Interviewer: The target is a DUF190 domain-containing protein from Fusobacteriota: MELKGDYKELRVLFDGSLEEIILDTLKDSDVIKYAIIPKLKVSWQKGIKHLNTHVWPGEDEVLLVIVEKKRCYELVENFSKLKESLDYNITFDISVRALEYINI

The starting antibody Fv, numbered sequentially along each chain, is: VH: QVQLVQSGAEVKKPGASVKVSCKASGYTFTSYDINWVRQATGQGLEWMGWMNPNSGFTGYAQKFQGRVTMTRNTSISTAYMELSSLRSEDTAVYYCARFNRMRIGGLSYFDVVWGQGTTVTVSS VL: QSVLTQPPSVSAAPGQKVTISCSGSSSYFRYLRFYWYQQLPGTAPKLLIYSNNQRSSGIPDRFSGSKSGTSATLGITGLQTGDEADYYCGTLDFSGTYREVFGGGTKLTVL

In silico complex, binder last:
Amino acid sequence: MELKGDYKELRVLFDGSLEEIILDTLKDSDVIKYAIIPKLKVSWQKGIKHLNTHVWPGEDEVLLVIVEKKRCYELVENFSKLKESLDYNITFDISVRALEYINI
Amino acid sequence: QVQLVQSGAEVKKPGASVKVSCKASGYTFTSYDINWVRQATGQGLEWMGWMNPNSGFTGYAQKFQGRVTMTRNTSISTAYMELSSLRSEDTAVYYCARFNRMRIGGLSYFDVVWGQGTTVTVSS
Amino acid sequence: QSVLTQPPSVSAAPGQKVTISCSGSSSYFRYLRFYWYQQLPGTAPKLLIYSNNQRSSGIPDRFSGSKSGTSATLGITGLQTGDEADYYCGTLDFSGTYREVFGGGTKLTVL
């Protein structure tokens, strides 16, 4: 496929306890390529630096997805709904970057 | 004040299509999703899908994938649900609803407004 | 497949209390918030409880909600004949696109 369509990099920084639900959210998205960067050591503001040393939840992770623009914003909408529905105040940060060049 | 007003009852034959409208008032139509939920007589609530009026994005329940289309006309603040290839088991009351979930300063809020329902009867 | 299971019916006398259970099938429901609807005969559902235990505007405090793990409970005290209705729990499911999930409903009879 020679398409040089408008592609985005979707990044989700999340608490590792959410990995199952994060990957389930991708399940029917026809996402061809994703990667997870596991076991991030993080430092937050004073007094929260050791949240990841608590029993629960574990370490933070990053999901990386490269998808077409329309699909990207569908995923952003789904992940935003998930974030808004979480009962806990835990790591869940969503960002999107424009890509100047892709070879996939 | 926030209101969703649906089109009137429909009687259809098997194999036909139905298109139910849902007119919103009292709020900025494009700022909130519209969900469609149906309920057959004596049965529970069955979620059909969501539609974002700003983007036009949709997500459909697997059961209805391929038969349902959810659309809108933003100039008249109206959402539509069209269900094709109707069968007798599609006889139900069809609701539109505005589900509004938000998190403000760590506090969670949920508000929902339902339309009055549209009865669709599928019979030969 | 994500399912919310409720008892089909419950009953109690006026003035008594009742609880309605809602058991979730998915392990990650423990991370999600639950809500409850009341549906009087011939009407659209009405939100009672959101965020597990928060009453919607205008809902009297004899209605309460709680969550434990993947399960939620609706409590109603001081039962009145006007409470006779169907009650649905709800949550979200994110297997694929997000979905609203409703329990099968519980018919409350006030005897």
């Amino acid at each position: 496929m020679e398409l040089k369509g408008d592609y985005k990099e979707l990044r989700v920084l999340f608490d590792g306890s959410l990995e199952e639900i994060i990957l389930d959210t991708l399940k029917d998205s026809d996402v061809i390529k994703y990667a997870i960067i596991p076991k991030l050591k993080v430092s937050w503001q004073k007094g929260i630096k050791h949240l990841n040393t608590h029993v629960w939840p574990g370490e933070d992770e990053v999901l990386l997805v490269i998808v077409e623009k329309k699909r990207c914003y569908e995923l952003v909408e789904n992940f935003s709904k998930l974030k808004e529905s979480l009962d806990y105040n835990i790591t869940f940060d969503i960002s999107v970057r424009a890509l100047e060049y892709i070879n996939i | 004040q926030v209101q969703l007003v649906q089109s009137g009852a429909e009687v259809k034959k098997p194999g036909a299509s139905v298109k139910v409208s849902c007119k919103a008032s009292g709020y900025t139509f494009t700022s909130y999703d519209i969900n469609w939920v149906r309920q057959a007589t004596g049965q529970g609530l069955e979620w059909m899908g969501w539609m974002n009026p700003n983007s036009g994005f949709t997500g459909y329940a697997q059961k209805f994938q391929g038969r349902v289309t959810m659309t809108r006309n933003t100039s008249i603040s109206t959402a539509y649900m069209e269900l094709s290839s109707l069968r007798s088991e599609d006889t139900a009351v069809y609701y539109c609803a505005r589900f509004n979930r938000m998190r403000i300063g760590g506090l969670s809020y949920f508000d929902v407004v339902w339309g009055q329902g549209t009865t669709v009867t599928v019979s030969s | 497949q994500s399912v919310l299971t409720q008892p089909p019916s419950v009953s109690a006398a006026p003035g008594q209390k009742v609880t309605i259970s809602c058991s979730g099938s998915s392990s990650y429901f423990r991370y999600l918030r639950f809500y409850w609807y009341q549906q009087l005969p011939g009407t659209a559902p009405k939100l009672l409880i959101y965020s597990n235990n928060q009453r919607s505007s205008g809902i009297p405090d004899r209605f309460s909600g709680s969550k434990s793990g993947t399960s939620a409970t609706l409590g109603i005290t001081g039962l009145q004949t006007g409470d006779e209705a169907d009650y649905y729990c709800g949550t979200l499911d994110f297997s694929g696109t997000y979905r609203e999930v409703f329990g099968g409903g519980t018919k409350l009879t006030v005897l």

Every structure here is a computed model, and every binding outcome is a prediction rather than a measurement.

In the light chain's CDR-L3 loop, L:Gly96 makes a backbone-to-backbone hydrogen bond with the target's Asp24. Does L:Gly96→Arg improve, impair or maintain binding?

Designer: It likely impairs binding, so the starting design remains the baseline. The mutant has no reliable modelled placement, which leaves the cause unclear.

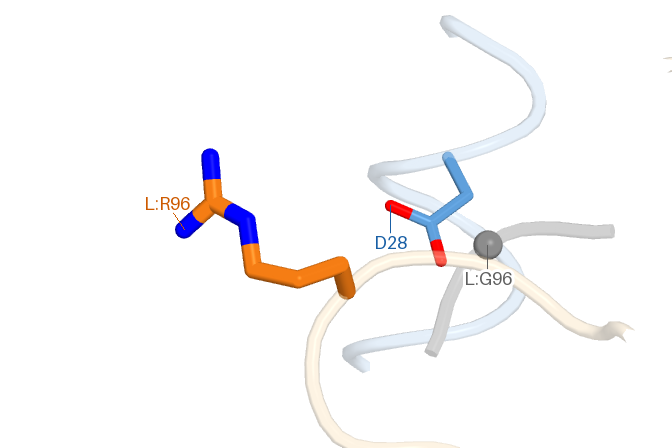
L:Gly96→Arg near target Asp28, with the old binder overlaid on the new pose, the old residue gray, the new one orange and the target blue. The close-ups each come from a single predicted structure, whose polar contacts are dashed; the discussion ignores those that don't recur across predictions.

Interviewer: In the heavy chain, H:Met102 has no steady contact. L:Arg33 lies against target Ser85, Leu86 and Asp87, hydrogen-bonding to the backbones of Glu84, Ser85 and Leu86. Is H:Met102→Arg + L:Arg33→Ala an improvement?

Designer: Yes, a predicted improvement, and it becomes the baseline. L:Ala33 keeps only the backbone bond to Ser85, and H:Arg102 grazes Glu84. H:Arg101 now meets Glu84 and Ser85, and H:Phe57 reaches Glu77. Removing the bulky L:Arg33 may let CDR-H3 settle closer, though neither mutation can be credited alone.

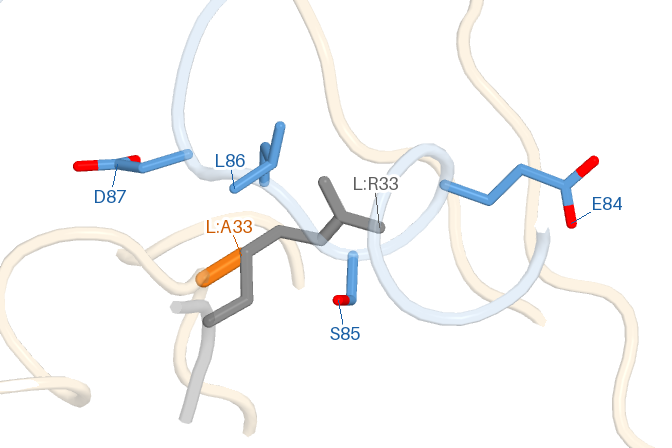
L:Arg33→Ala beside target Glu84, Ser85, Leu86 and Asp87.

Interviewer: H:Trp50, in CDR-H2, rests against Glu77 and Lys81 on a target helix. What happens with H:Trp50→Thr?

Designer: Binding probably deteriorates, so tryptophan stays. Threonine hardly reaches Lys81, and is presumably too small to cover those long side chains as the indole ring does.

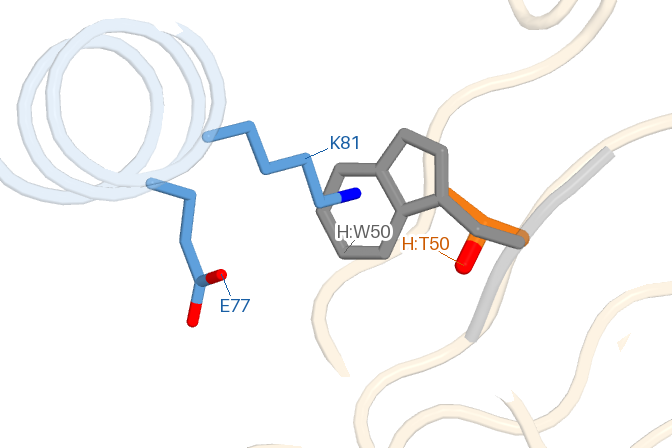
H:Trp50→Thr with target Glu77 and Lys81.

Interviewer: H:Asp33 forms a salt bridge with Lys81, close to the like-charged Glu77. H:Gly106 brushes Asp87, Tyr88 and Asn89. What is predicted for H:Asp33→Pro + H:Gly106→Ala?

Designer: Decline. It is a large one, and the pair is dropped. No dependable complex emerges. Proline cannot form the salt bridge, and either substitution could distort its loop, so the blame cannot be divided.

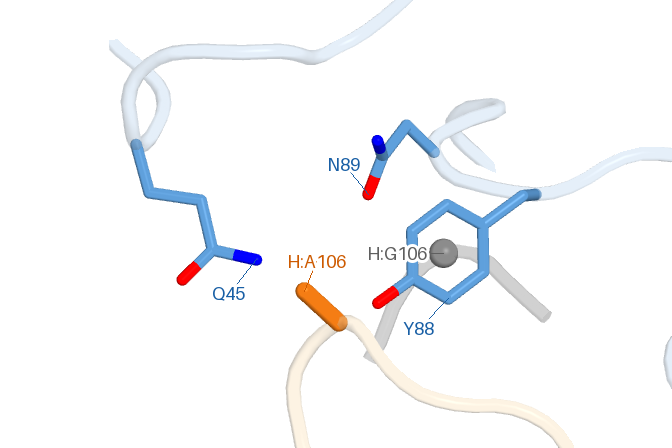
H:Gly106→Ala near target Gln45, Tyr88 and Asn89, with the old binder overlaid on the new pose.

Interviewer: L:Gly96 still has its backbone bond to Asp24. Suppose I claim L:Gly96→Ser binds better than the baseline. Do you agree?

Designer: I disagree; it is predicted to bind far worse, and glycine stays. The antibody's position becomes uncertain, so contacts cannot explain why such a small addition costs so much.

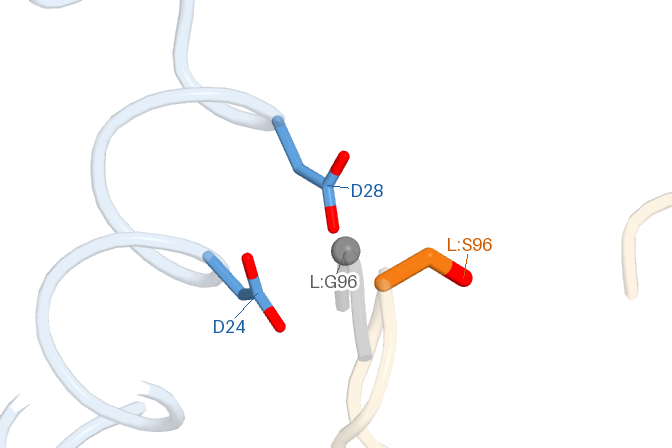
L:Gly96→Ser near target Asp24 and Asp28.

Interviewer: L:Phe94 nestles against Ile21, Lys81 and Leu82, near the bond between L:Gly96 and Asp24. How should L:Phe94→Tyr + L:Gly96→Met rank?

Designer: Far below the baseline in predicted binding, with no trustworthy arrangement on the target. A hydroxyl may be unwelcome in that largely nonpolar site, but changing L:Gly96 alone can be very costly too.

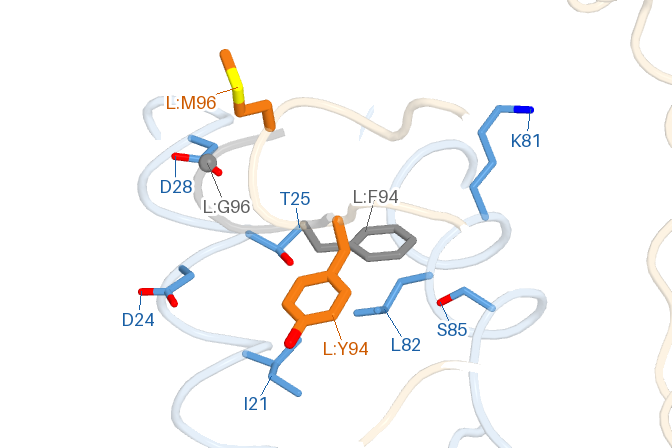
L:Phe94→Tyr + L:Gly96→Met among target Ile21, Asp24, Thr25, Lys81 and Leu82.

Interviewer: H:Ser108, in CDR-H3, hydrogen-bonds to the Glu84 backbone and touches Ser85. Would H:Ser108→Leu improve, impair or maintain binding?

Designer: It likely impairs it, so serine stays. Leucine contacts both residues but has no hydroxyl for the hydrogen bond. H:Arg103 also loses Lys83 and L:Tyr31 loses Leu18, suggesting that the extra bulk shifts the wider fit.

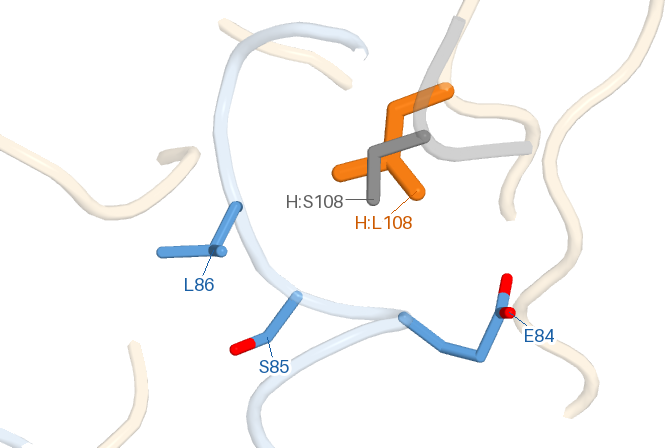
H:Ser108→Leu beside target Glu84, Ser85 and Leu86.

Interviewer: Back at the glycine bonded to Asp24, is L:Gly96→Asn an improvement over the baseline?

Designer: No, it is a predicted step backward. Asparagine only skims Asp24, Lys27 and Asp28. L:Leu32 gains Ile21, while H:Arg101 loses Ser85. Giving up the backbone bond without a replacement may be the cost.

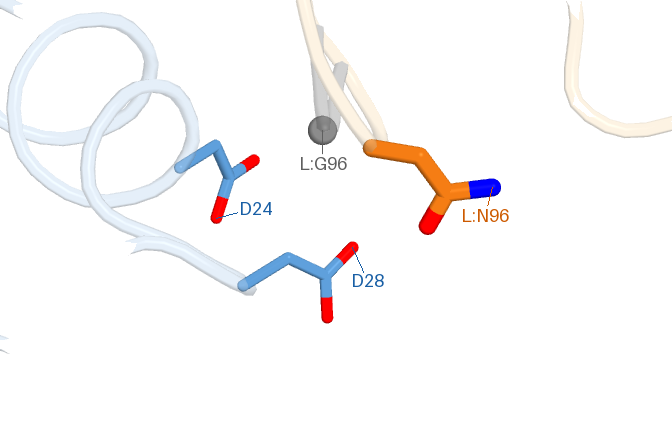
L:Gly96→Asn near target Asp24 and Asp28.

Interviewer: And what happens when L:Gly96→Arg replaces that same partner of Asp24, now alongside H:Arg102 and L:Ala33?

Designer: Binding probably stays level, and the baseline keeps glycine. The backbones of L:Arg96 and L:Thr97 hydrogen-bond to Asp28, perhaps offsetting the lost Asp24 bond and L:Tyr31's lost contacts with Ser17 and Leu18. This mutation fares worse in the starting design, so its effect seems to depend on its surroundings.

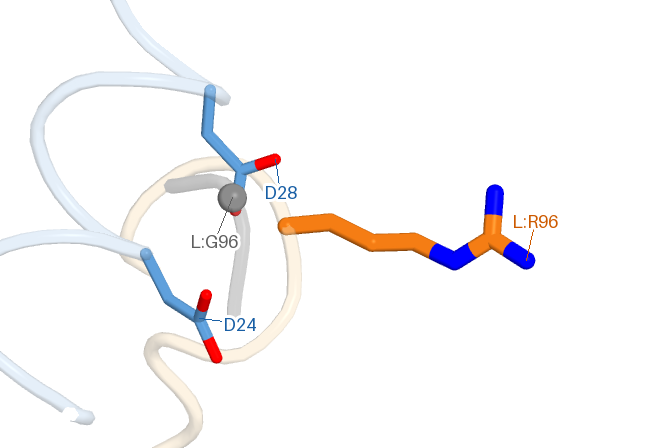
L:Gly96→Arg near target Asp24 and Asp28.

Interviewer: L:Tyr98, also in CDR-L3, lies along Lys81. What is your prediction for L:Tyr98→Lys?

Designer: Decline. The drop is steep, so tyrosine stays. There is no credible pose to inspect, but replacing an aromatic surface with a positive charge beside Lys81 plausibly trades packing for repulsion.

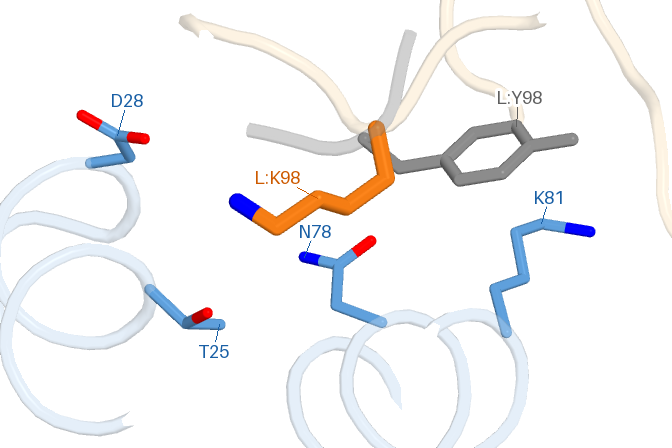
L:Tyr98→Lys with target Thr25, Asp28, Asn78 and Lys81.

Interviewer: H:Phe57 covers Lys70, Tyr73, Glu74 and Glu77. L:Tyr28 sits against Glu20, Ile21 and Asp24, hydrogen-bonding to the last. The claim is that H:Phe57→Leu + L:Tyr28→Met binds better. Agree or disagree?

Designer: Disagree; predicted binding is about equal, and the baseline stands. Leucine keeps only Tyr73, methionine keeps only Ile21, and H:Arg101 loses Ser85. The surviving hydrophobic contacts may be the ones that matter most at these positions.

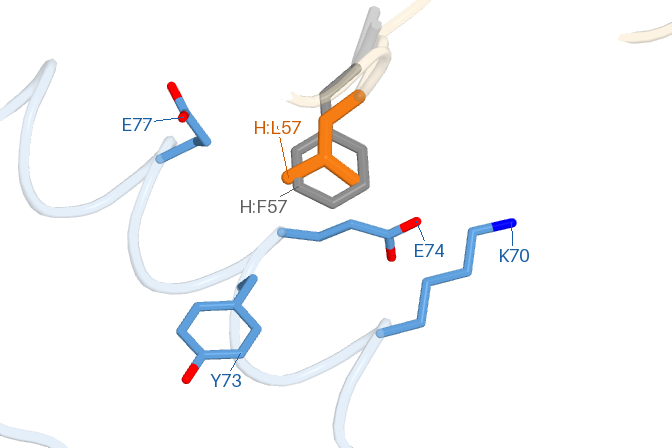
H:Phe57→Leu beside target Lys70, Tyr73, Glu74 and Glu77.

Interviewer: Take that tyrosine on Glu20, Ile21 and Asp24 by itself. Where does L:Tyr28→Ile rank?

Designer: Below the baseline in computed binding. Isoleucine retains only Ile21, while H:Phe57 loses Glu74 and H:Arg103 loses Lys83. The methionine mutant also lacks the Asp24 bond, so isoleucine's rigid, branched shape may be the problem, although the accompanying H:Leu57 clouds that comparison.

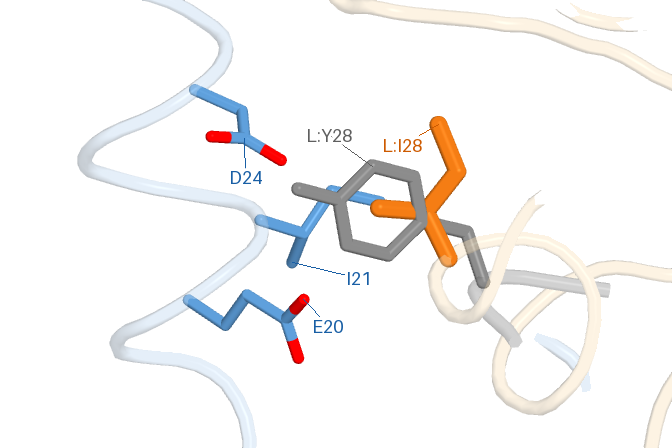
L:Tyr28→Ile with target Glu20, Ile21 and Asp24.

Interviewer: H:Trp50 covers Glu77 and Lys81, while L:Thr97 lightly touches Asp28 and Asn78. What do you estimate for H:Trp50→Gln + L:Thr97→Arg?

Designer: It likely impairs binding, and neither is kept. Glutamine contacts and hydrogen-bonds to Lys81 but misses Glu77, and arginine merely grazes Asp28. L:Tyr31 gains packing against Ser17, but H:Phe57 loses Tyr73 and L:Tyr28 loses Asp24. Like the H:Thr50 mutant, this suggests the broad ring matters, though arginine may contribute.

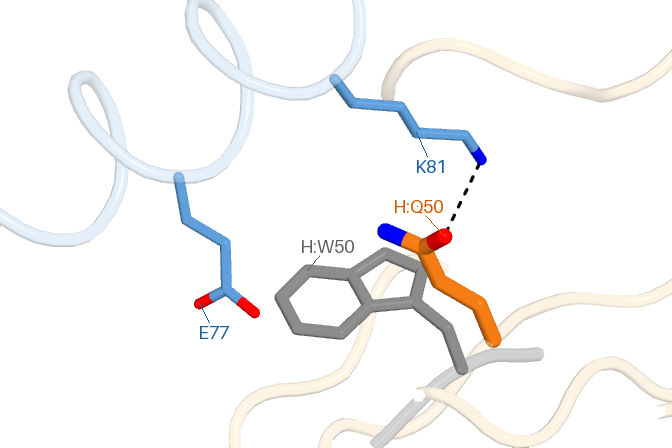
H:Trp50→Gln with target Glu77 and Lys81.

Interviewer: H:Phe57 spans Lys70, Tyr73, Glu74 and Glu77, and L:Leu32, in CDR-L1, contacts Ser85 and Leu86. Is H:Phe57→Trp + L:Leu32→Thr an improvement?

Designer: No, it is predicted to fall far behind the baseline, with no well-defined complex. Tryptophan might be too large, or threonine too small and polar; this pair cannot distinguish the two.

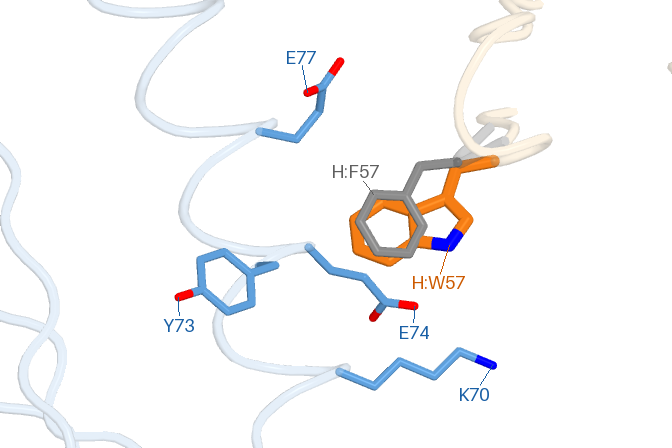
H:Phe57→Trp near target Lys70, Tyr73, Glu74 and Glu77.

Interviewer: What happens if only that leucine on Ser85 and Leu86 changes, as L:Leu32→Ile?

Designer: Binding probably improves, making this the new baseline. Isoleucine keeps just Ser85, but L:Phe94 now reaches Ser85 too, and the L:Ser95 backbone bonds to Lys27. H:Arg103 exchanges its bond to the Leu86 backbone for one to Ile90, while H:Arg101 loses Ser85. The benefit may come from neighbors resettling around a differently shaped hydrophobic side chain.

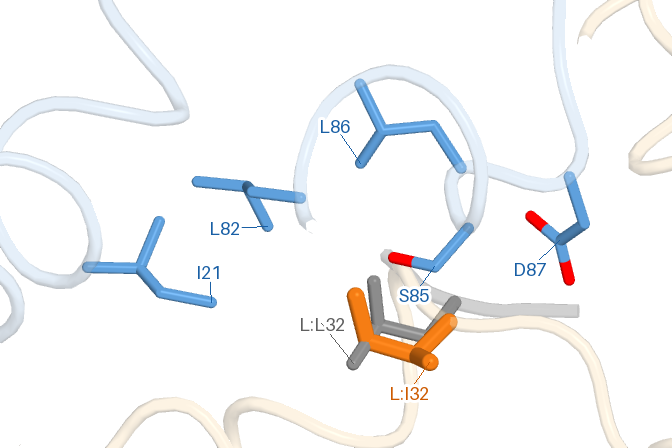
L:Leu32→Ile among target Ile21, Leu82, Ser85, Leu86 and Asp87.

Interviewer: L:Leu92, in CDR-L3, also presses against Ser85. What do you expect from L:Leu92→Ala?

Designer: Improvement. That prediction puts it in the baseline. Alanine scarcely reaches Ser85, but H:Arg101 regains it, H:Asn52 packs against Glu77, and H:Phe57 meets Lys70. Hydrogen bonds from L:Tyr31 to Ser17 and L:Ser95 to Lys27 disappear. Less bulk here may let the heavy chain sit closer.

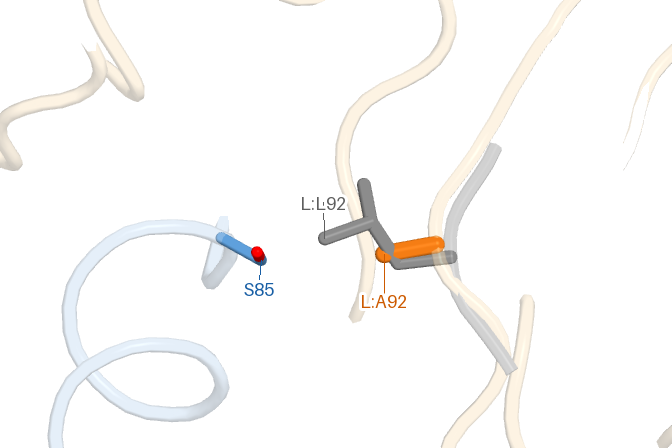
L:Leu92→Ala beside target Ser85.

Interviewer: L:Tyr28 still touches Glu20 and Ile21 and bonds to Asp24. I claim L:Tyr28→Arg binds better. Do you agree?

Designer: I disagree; modelled binding is about equal, so tyrosine stays. Arginine keeps Ile21 and forms salt bridges with Glu20 and Asp24, and L:Tyr31 regains its Ser17 bond. However, L:Arg28 lies near Lys27, and H:Arg103 near Lys83. Those like charges, and the cost of stripping water from charged groups, may cancel the gain.

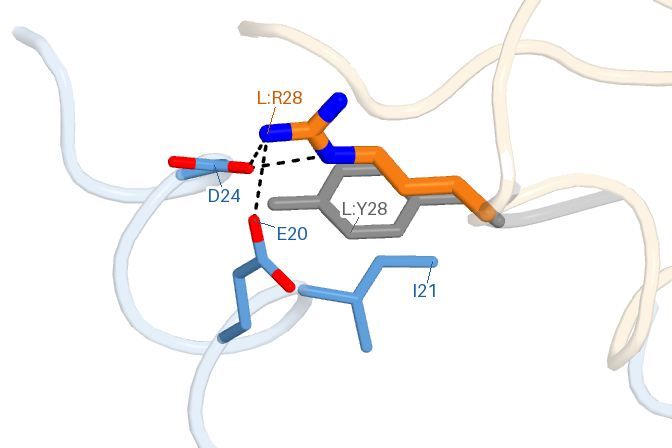
L:Tyr28→Arg with target Glu20, Ile21 and Asp24.

Interviewer: Which design ranks highest overall?

Designer: The one carrying H:Met102→Arg + L:Leu32→Ile + L:Arg33→Ala + L:Leu92→Ala. It has a confidently modelled interface and is predicted to bind far better than the start: VH: QVQLVQSGAEVKKPGASVKVSCKASGYTFTSYDINWVRQATGQGLEWMGWMNPNSGFTGYAQKFQGRVTMTRNTSISTAYMELSSLRSEDTAVYYCARFNRRRIGGLSYFDVVWGQGTTVTVSS VL: QSVLTQPPSVSAAPGQKVTISCSGSSSYFRYIAFYWYQQLPGTAPKLLIYSNNQRSSGIPDRFSGSKSGTSATLGITGLQTGDEADYYCGTADFSGTYREVFGGGTKLTVL

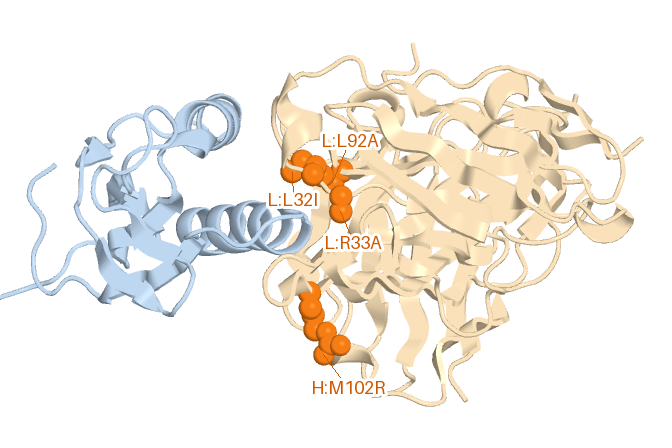
The whole final complex, with the target pale blue, the binder pale orange and side chains that differ from the start as orange spheres.

Interviewer: What does this target want from a binder?

Designer: Around target Glu77 and Lys81, the predictions favor aromatic surfaces at H:Trp50 and L:Tyr98, accompanied by the H:Asp33 salt bridge and H:Asn52 hydrogen bond. L:Phe94 supplies a nonpolar ring against Ile21 and Leu82.

Near Ser85, where the helix ends, they favor compact side chains: a hydroxyl at H:Ser108, a branched hydrophobe at L:Ile32, and little bulk at L:Ala92, plus L:Ala33 paired with H:Arg102. In that arrangement H:Arg103 bonds to the target backbone, while L:Asn52 and L:Lys67 hold Asp87.

L:Tyr28 tolerates arginine, or methionine together with H:Leu57, without predicted gain. The predictions disfavor isoleucine there, as well as shrinking H:Trp50, putting leucine at H:Ser108 or placing lysine at L:Tyr98. They also favor leaving L:Gly96 alone, since its replacements at best break even.